# Reshaping a minibinder against an acyl carrier protein

The starting design is a 92-residue minibinder that lays two helices against an acyl carrier protein from Flavobacteriaceae.

Target sequence: MISENNISPEKTLTISNAATVAEIQNWLISKISSQLNLSPSDIDITTELATYGLDSMDAVMISGELEDALEIELASTVLWDYPTIESLSAFLYNTINSNE

Starting binder: SPFSPEEQAEIRRELYEAYFDYLLLLREKRKFRRELRELRRILREEPLSEEDREEIEEIIEELKEEIEEIREQMEEVKEIIKSLKDIIEQFQ

Folding the sequences together gives this model.
Amino acid sequence: MISENNISPEKTLTISNAATVAEIQNWLISKISSQLNLSPSDIDITTELATYGLDSMDAVMISGELEDALEIELASTVLWDYPTIESLSAFLYNTINSNE
Amino acid sequence: SPFSPEEQAEIRRELYEAYFDYLLLLREKRKFRRELRELRRILREEPLSEEDREEIEEIIEELKEEIEEIREQMEEVKEIIKSLKDIIEQFQ
């Protein structure tokens, strides 16, 4: 009765700190396809996201959701600096694992 | 188009205002998340009495609730943004 979070009917997508690159990529595919009204199968992880019509505010919103999922702070330029799911997921994986 | 030029301009203005609301909420959430991170650092790294530790843990739970409320508000604004963008796609 105490842990009171408003959980979305669509299951919250959460990435653990032990997440693999593939799990991060799948999370990104799900979020980006939902944001852009695309089928997940239409997204190629090597294609620049702007090709799918992702604009600056889309990028800001996705970065904010990544911050929630990973519990870290990301530069506002992160999707500019890593403009494909492939490059972004590699960066996020390294960031979560802190490059020990 | 089913929308007059005046209606199209108003819908675009509403989208811009929703973007602004989202950015303000995001900024506030980041501020609270930084406060949360600092309190967690204090619990982990500083010598604390049992009483002080319990007080900080209570503040942490309050911050988590505030962050979640902001996340909910951001989801509502995001849904508005999505709806407005879907309408704008019909303007041709």

All structures and binding outcomes here are predictions, with no affinity measurements behind them.

The binder's Tyr19 and Leu23, on helix 1, rest against target Met57, while its Tyr22 and, from helix 2, Ile81 meet target Met61. Around them, binder lysines and arginines form salt bridges with target Asp55, Asp58, Glu65, Glu67, Asp68 and Glu73.

Every swap is made in the binder, and each variant is compared with the template, the best design so far.

## 1. Y19Q and Y22W

On helix 1, Tyr19 touches target Met57 and Tyr22 touches target Met61. Would this variant be preferred over the template?

Result: No; neither is predicted to bind better, so the template stays. Gln19 still meets target Met57, Trp22 spans target Met57, Val60 and Met61, and binder Arg30 gains hydrogen bonds to target Ser76 and the Leu74 backbone. The larger ring at 22 may offset the ring lost at 19.

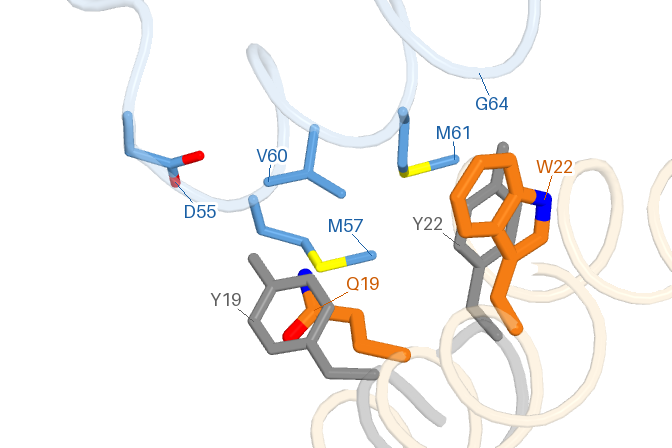
Y19Q and Y22W near target Met57, Val60 and Met61, with old side chains gray, new ones orange and target residues blue. Throughout, dashed lines are the polar contacts of just the one model drawn; only those that persist from model to model count as bonds in the text.

## 2. R40K

Arg40, on helix 1, only grazes target Glu71. Could lysine boost predicted affinity?

Result: No, it likely stays level. Lys40 finds no lasting partner, and binder Arg71 stops pressing against target Asp68. Keeping the charge at so peripheral a position seems to change little.

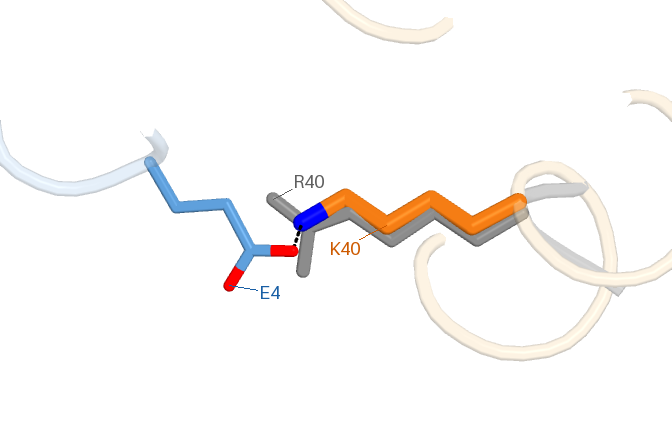
R40K with target Glu4, the old binder laid onto the new pose.

## 3. L23M and K85H

Leu23 on helix 1 contacts target Met57, and Lys85 on helix 2 bridges target Asp55 and Asp58. Would these swaps make the binder better?

Result: Probably not; it looks far worse, and no reliable complex is modelled. Histidine is shorter than lysine and mostly uncharged at neutral pH, so it may forfeit the salt bridges, though Met23 could also contribute.

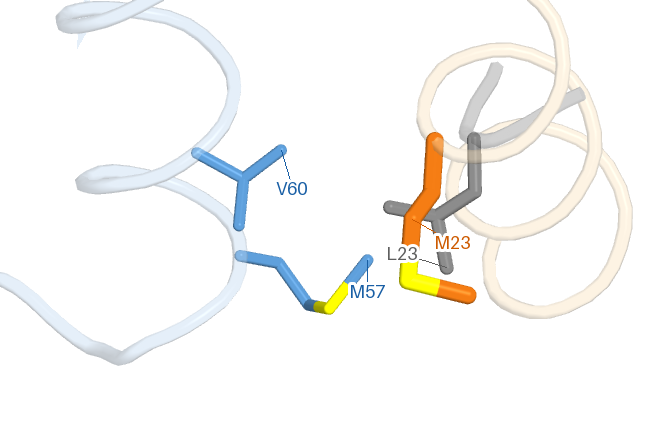
L23M beside target Met57 and Val60.

## 4. K29I and E68A

Lys29 on helix 1 lies against target Asp68 in a salt bridge, while the binder's Glu68 on helix 2 brushes target Asn6. Would this variant be favored for engaging the target?

Result: No, the template is predicted to bind far better. The variant's placement is uncertain. Isoleucine cannot pair with an aspartate, a plausible cause, but neither swap is tested alone.

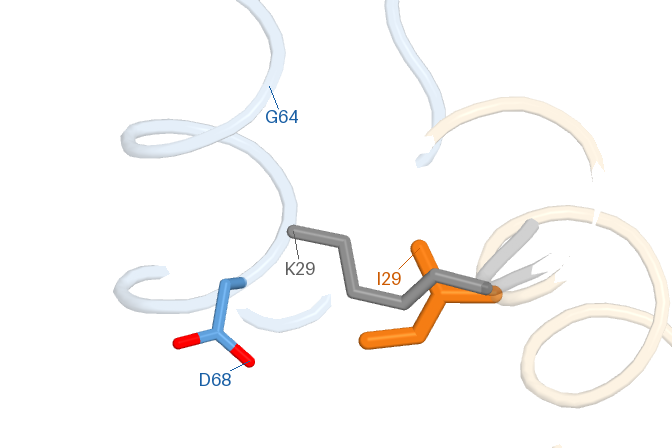
K29I beside target Gly64 and Asp68.

## 5. L23I and K85H

The template's Leu23 sits against target Met57, and its Lys85 pairs with target Asp55 and Asp58. Could isoleucine and histidine here boost binding?

Result: No, they likely reduce it sharply, leaving no trustworthy pose. The recurrence of K85H casts suspicion on the lost charge, although both variants also remove Leu23.

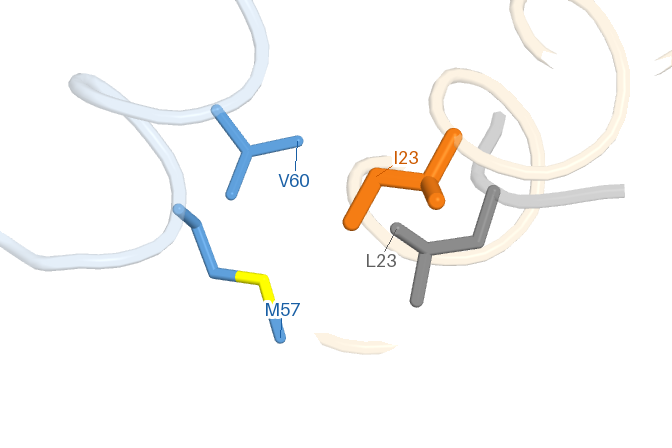
L23I beside target Met57 and Val60.

## 6. Y22V and R71N

Tyr22 meets target Met61, and Arg71 on helix 2 leans on target Asp68 and pairs with its charge. Would these swaps improve the binder?

Result: Probably not; it looks much worse, with no dependable docking. Valine gives up an aromatic surface and asparagine a positive charge, and either loss could matter.

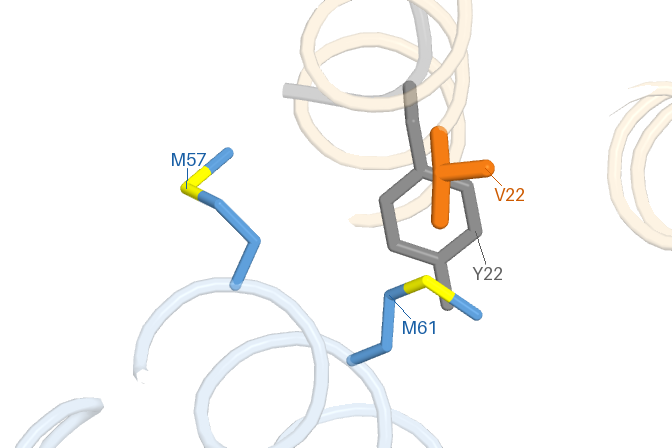
Y22V beside target Met57 and Met61.

## 7. R33Y

Arg33, on helix 1, forms a salt bridge with target Asp68. Would the tyrosine variant be preferred over the template?

Result: No, the template is expected to bind far better. The variant has no convincing pose. This lone swap suggests that the acidic surface here needs a positive partner, which a neutral ring cannot supply.

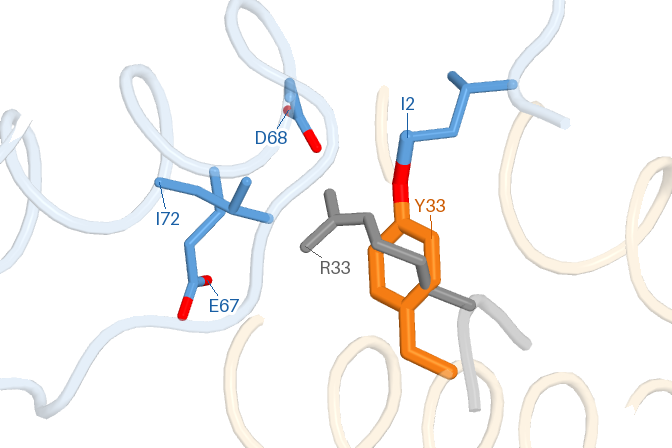
R33Y among target Ile2, Glu67, Asp68 and Ile72.

## 8. Y22F

Tyr22 rests against target Met61. Could phenylalanine, which lacks only the hydroxyl, boost predicted affinity?

Result: No, it likely reduces it, and the complex cannot be modelled reliably. A ring alone seems insufficient. Tyrosine and the tryptophan tolerated earlier can both donate a hydrogen bond, which may be what phenylalanine is missing.

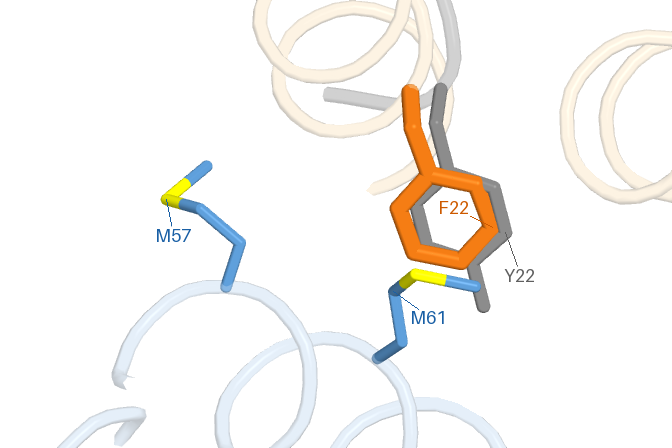
Y22F beside target Met57 and Met61.

## 9. K82Q

Lys82, on helix 2, hydrogen-bonds to target Ser34. Would glutamine make the binder better?

Result: Probably not; it looks far worse, without a credible binding position. Glutamine can hydrogen-bond too, so that contact hardly explains the drop. Lysine's reach, or its charge near an acidic target, may count.

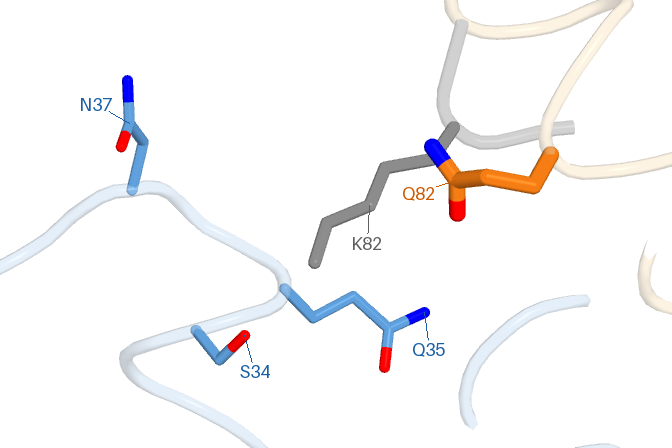
K82Q near target Ser34, Gln35 and Asn37.

## 10. Y19F and R30K

On helix 1, Tyr19 touches target Met57 and Arg30 pairs with target Glu67. Would this variant be preferred for engaging the target?

Result: Yes, it is predicted to bind far better and becomes the template. Phe19 covers target Met57 and Val60, while Lys30 keeps the salt bridge and adds a hydrogen bond to the target's Leu74 backbone. Binder Leu15 and Lys85 now touch target Met57 as Leu23 leaves it, and binder Tyr22 hydrogen-bonds to the target's Met61 backbone. A more hydrophobic ring and a compact charged tip may together seat the helix better, but their shares cannot be separated.

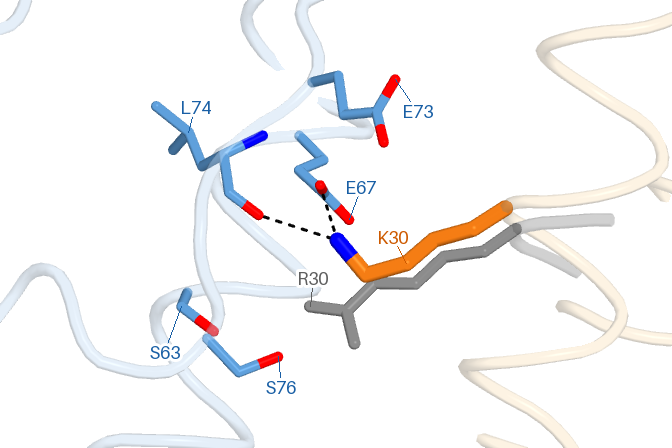
R30K among target Ser63, Glu67, Glu73, Leu74 and Ser76.

## 11. I81L and K85A

On helix 2, Ile81 contacts target Met61, while Lys85 bridges target Asp55 and Asp58 and lies against Met57. Could these swaps boost binding?

Result: No, they likely weaken it greatly. Leu81 only skims target Met61, Ala85 has no steady partner, and binder Tyr22 loses its backbone hydrogen bond. Lost charge pairing would fit the K85H variants too, though looser packing may add to the cost.

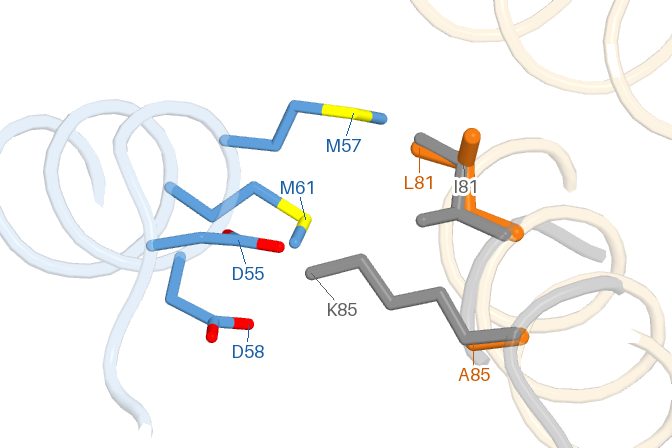
I81L and K85A near target Asp55, Met57, Asp58 and Met61.

## 12. K78N

Lys78, on helix 2, touches target Met61 and pairs with Glu65, but also sits near the target's positive Lys31. Would asparagine make the binder better?

Result: Probably not; it looks worse. Asn78 keeps the contact with target Met61 and hydrogen-bonds to target Gln35, and the like-charge encounters of binder positions 75 and 78 disappear. The lost salt bridge apparently outweighs these benefits.

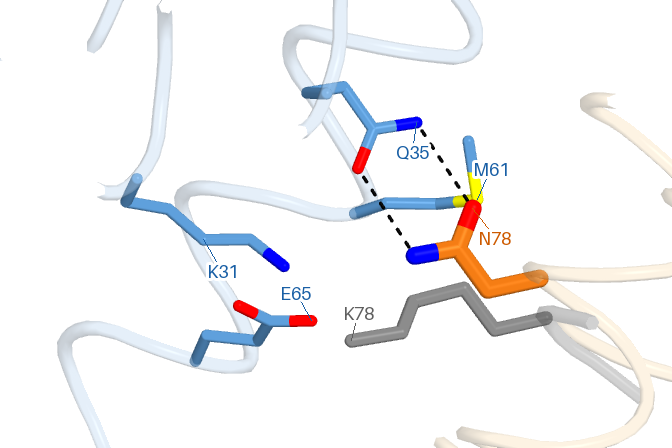
K78N among target Lys31, Gln35, Met61 and Glu65.

## 13. E75D

Glu75, on helix 2, lies close to the similarly charged target Glu65. Would the aspartate variant be preferred?

Result: No; neither is predicted to bind better, and Glu75 stays. Asp75 remains near target Glu65, so shortening the side chain presumably leaves any repulsion in place.

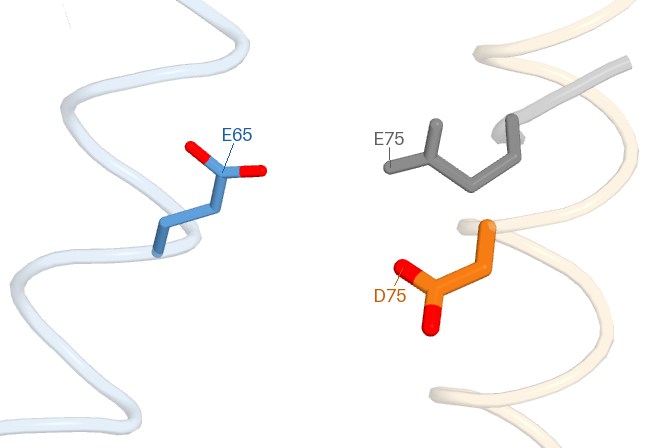
E75D beside target Glu65.

## 14. R37F

Arg37, on helix 1, forms a salt bridge with target Glu73. Could phenylalanine boost predicted affinity?

Result: Yes, it likely does, and this variant becomes the template. Phe37 lies against Glu71 and Ile72 in a target loop, and binder Arg40 gains a salt bridge to target Glu71. The ring probably buries nonpolar surface there, while binder Arg34 still pairs with target Glu73.

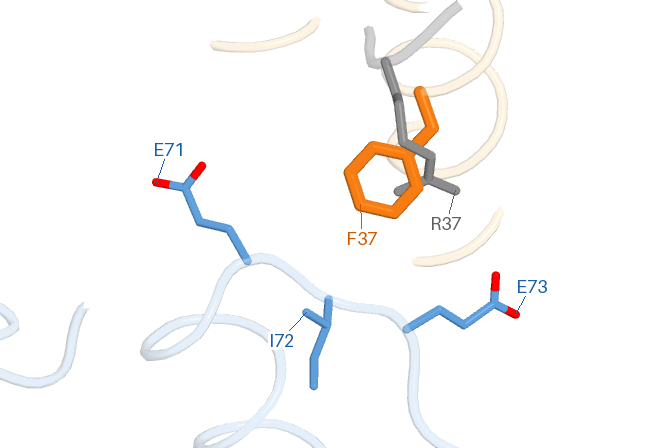
R37F beside target Glu71, Ile72 and Glu73.

## 15. L26M and K78R

Leu26 on helix 1 lightly brushes target Val60, Gly64, Glu67 and Ser76. Lys78 meets target Met61 and Glu65, near Lys31. Would these swaps improve the binder?

Result: Probably not; it looks unchanged, and neither is kept. Met26 settles against target Val60, and Arg78 preserves lysine's contacts while hydrogen-bonding to target Gln35. Binder Lys82 gains a hydrogen bond to target Asn37, but binder Lys85 leaves target Met57. Retaining the charge at 78 may be why arginine is tolerated where asparagine is not.

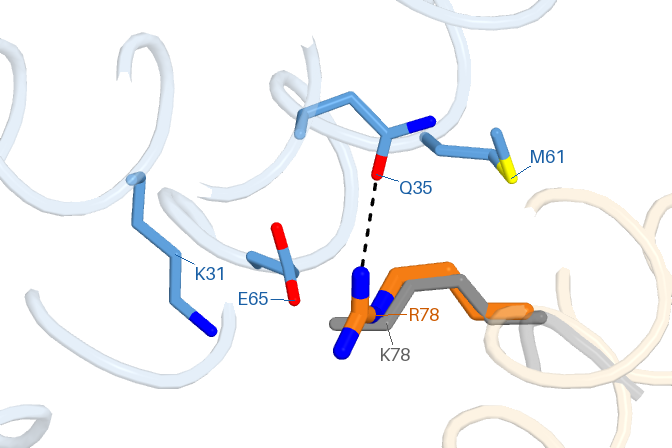
K78R among target Lys31, Gln35, Met61 and Glu65.

## 16. Y22I and K29R

Tyr22 rests on target Met61 and hydrogen-bonds to its backbone, while Lys29 pairs with target Asp68. Would this variant be favored over the template?

Result: No, the template is predicted to bind far better. The variant finds no reliable orientation. Arginine keeps the charge, so suspicion falls on isoleucine's missing ring and hydrogen-bond donor, though Arg29 is not cleared.

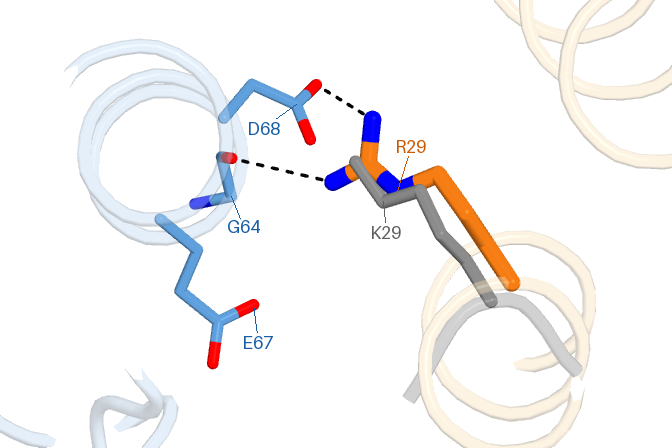
K29R near target Gly64, Glu67 and Asp68.

## 17. L15I

Leu15, on helix 1, touches target Met57. Could isoleucine boost binding?

Result: No, binding likely stays level, and Leu15 remains. Ile15 holds the same contact and binder Phe19 reaches target Met61, while binder Tyr22 loses its hydrogen bond and Lys85 its contact with target Met57. Either hydrophobic shape seems adequate here.

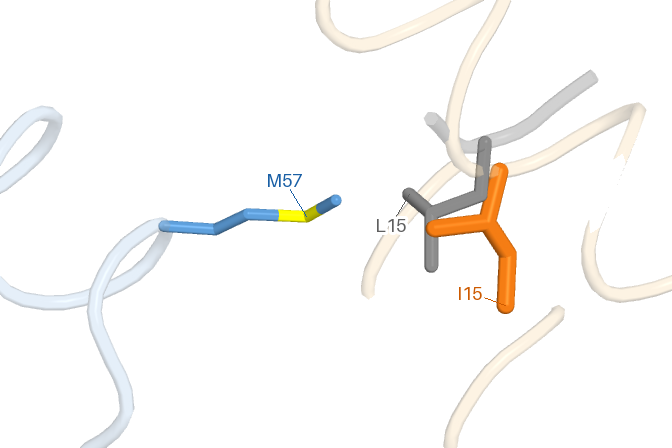
L15I beside target Met57.

## 18. R33K and F37Y

Arg33 lies along target Glu67 and bridges both it and Asp68, while Phe37 covers target Glu71 and Ile72. Would these swaps make the binder better?

Result: Probably not; it looks worse. Lys33 still pairs with target Asp68 but holds Glu67 only through a backbone hydrogen bond, and Tyr37 scarcely reaches the loop. Binder Arg71 gains a salt bridge to target Asp68, while binder Tyr22 loses its hydrogen bond. Arginine's broader charged group and phenylalanine's closer fit may both matter.

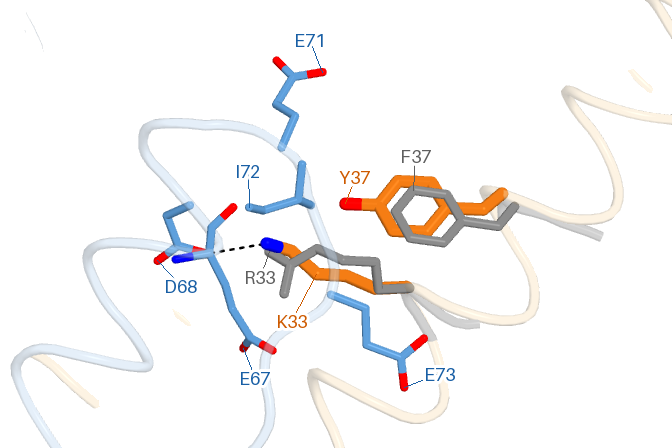
R33K and F37Y near target Glu67, Asp68, Glu71, Ile72 and Glu73.

## 19. K29Q and R33Y

Lys29 and Arg33 both pair with target Asp68, and Arg33 also engages target Glu67. Would this variant be preferred?

Result: No, the template is expected to bind far better. No dependable pose emerges. Both charges are removed from the same acidic patch, and since R33Y is damaging alone, the effect of K29Q remains unknown.

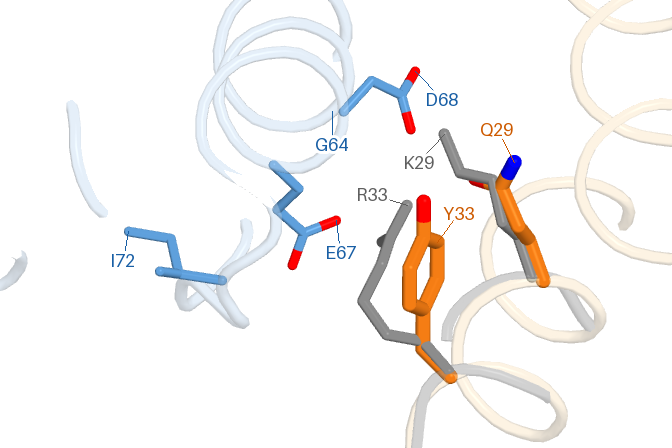
K29Q and R33Y near target Gly64, Glu67, Asp68 and Ile72, the variant laid onto the earlier design's pose.

## What this target wants from a binder

The best design, from variant 14, carries Y19F, R30K and R37F. It is predicted to bind far better than the start, with a confidently modelled interface.

Final binder: SPFSPEEQAEIRRELYEAFFDYLLLLREKKKFRRELFELRRILREEPLSEEDREEIEEIIEELKEEIEEIREQMEEVKEIIKSLKDIIEQFQ

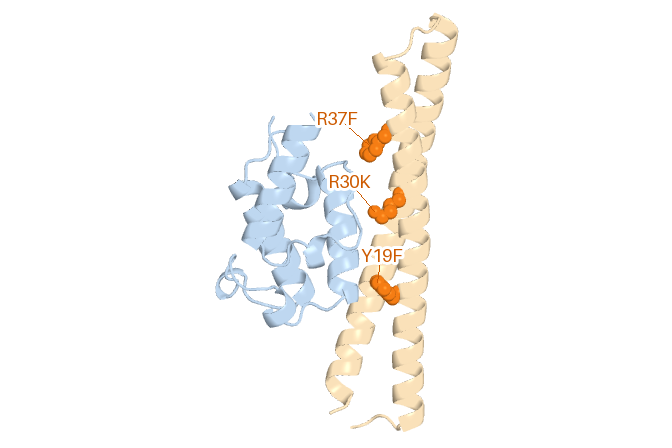
The whole final complex, target pale blue and binder pale orange, with side chains that differ from the start as orange spheres.

The predictions favor hydrophobic cover for target Met57, Val60 and Met61, supplied by binder Leu15, Tyr16, Phe19, Tyr22 and Ile81. Position 22 appears to need an aromatic side chain that can donate a hydrogen bond. At 37, phenylalanine suits the target's Glu71 and Ile72 better than arginine does.

Around these contacts, the predictions favor long, positive side chains. Binder Lys29, Lys30 and Arg33 face target Glu67 and Asp68, Lys78 faces target Glu65, and Lys85 faces target Asp55 and Asp58. Binder Arg34 and Arg40 pair with the target's acidic loop. Lys82 also seems worth keeping, although it has no firm contact in the final model.

Neutral replacements at binder positions 33, 78 and 82 each lower predicted binding, and those at 29, 71 and 85 look risky, though they are tested only alongside other swaps. The predictions also argue against phenylalanine, valine or isoleucine at 22. Conservative swaps at 15, 40 and 75 offer no predicted gain.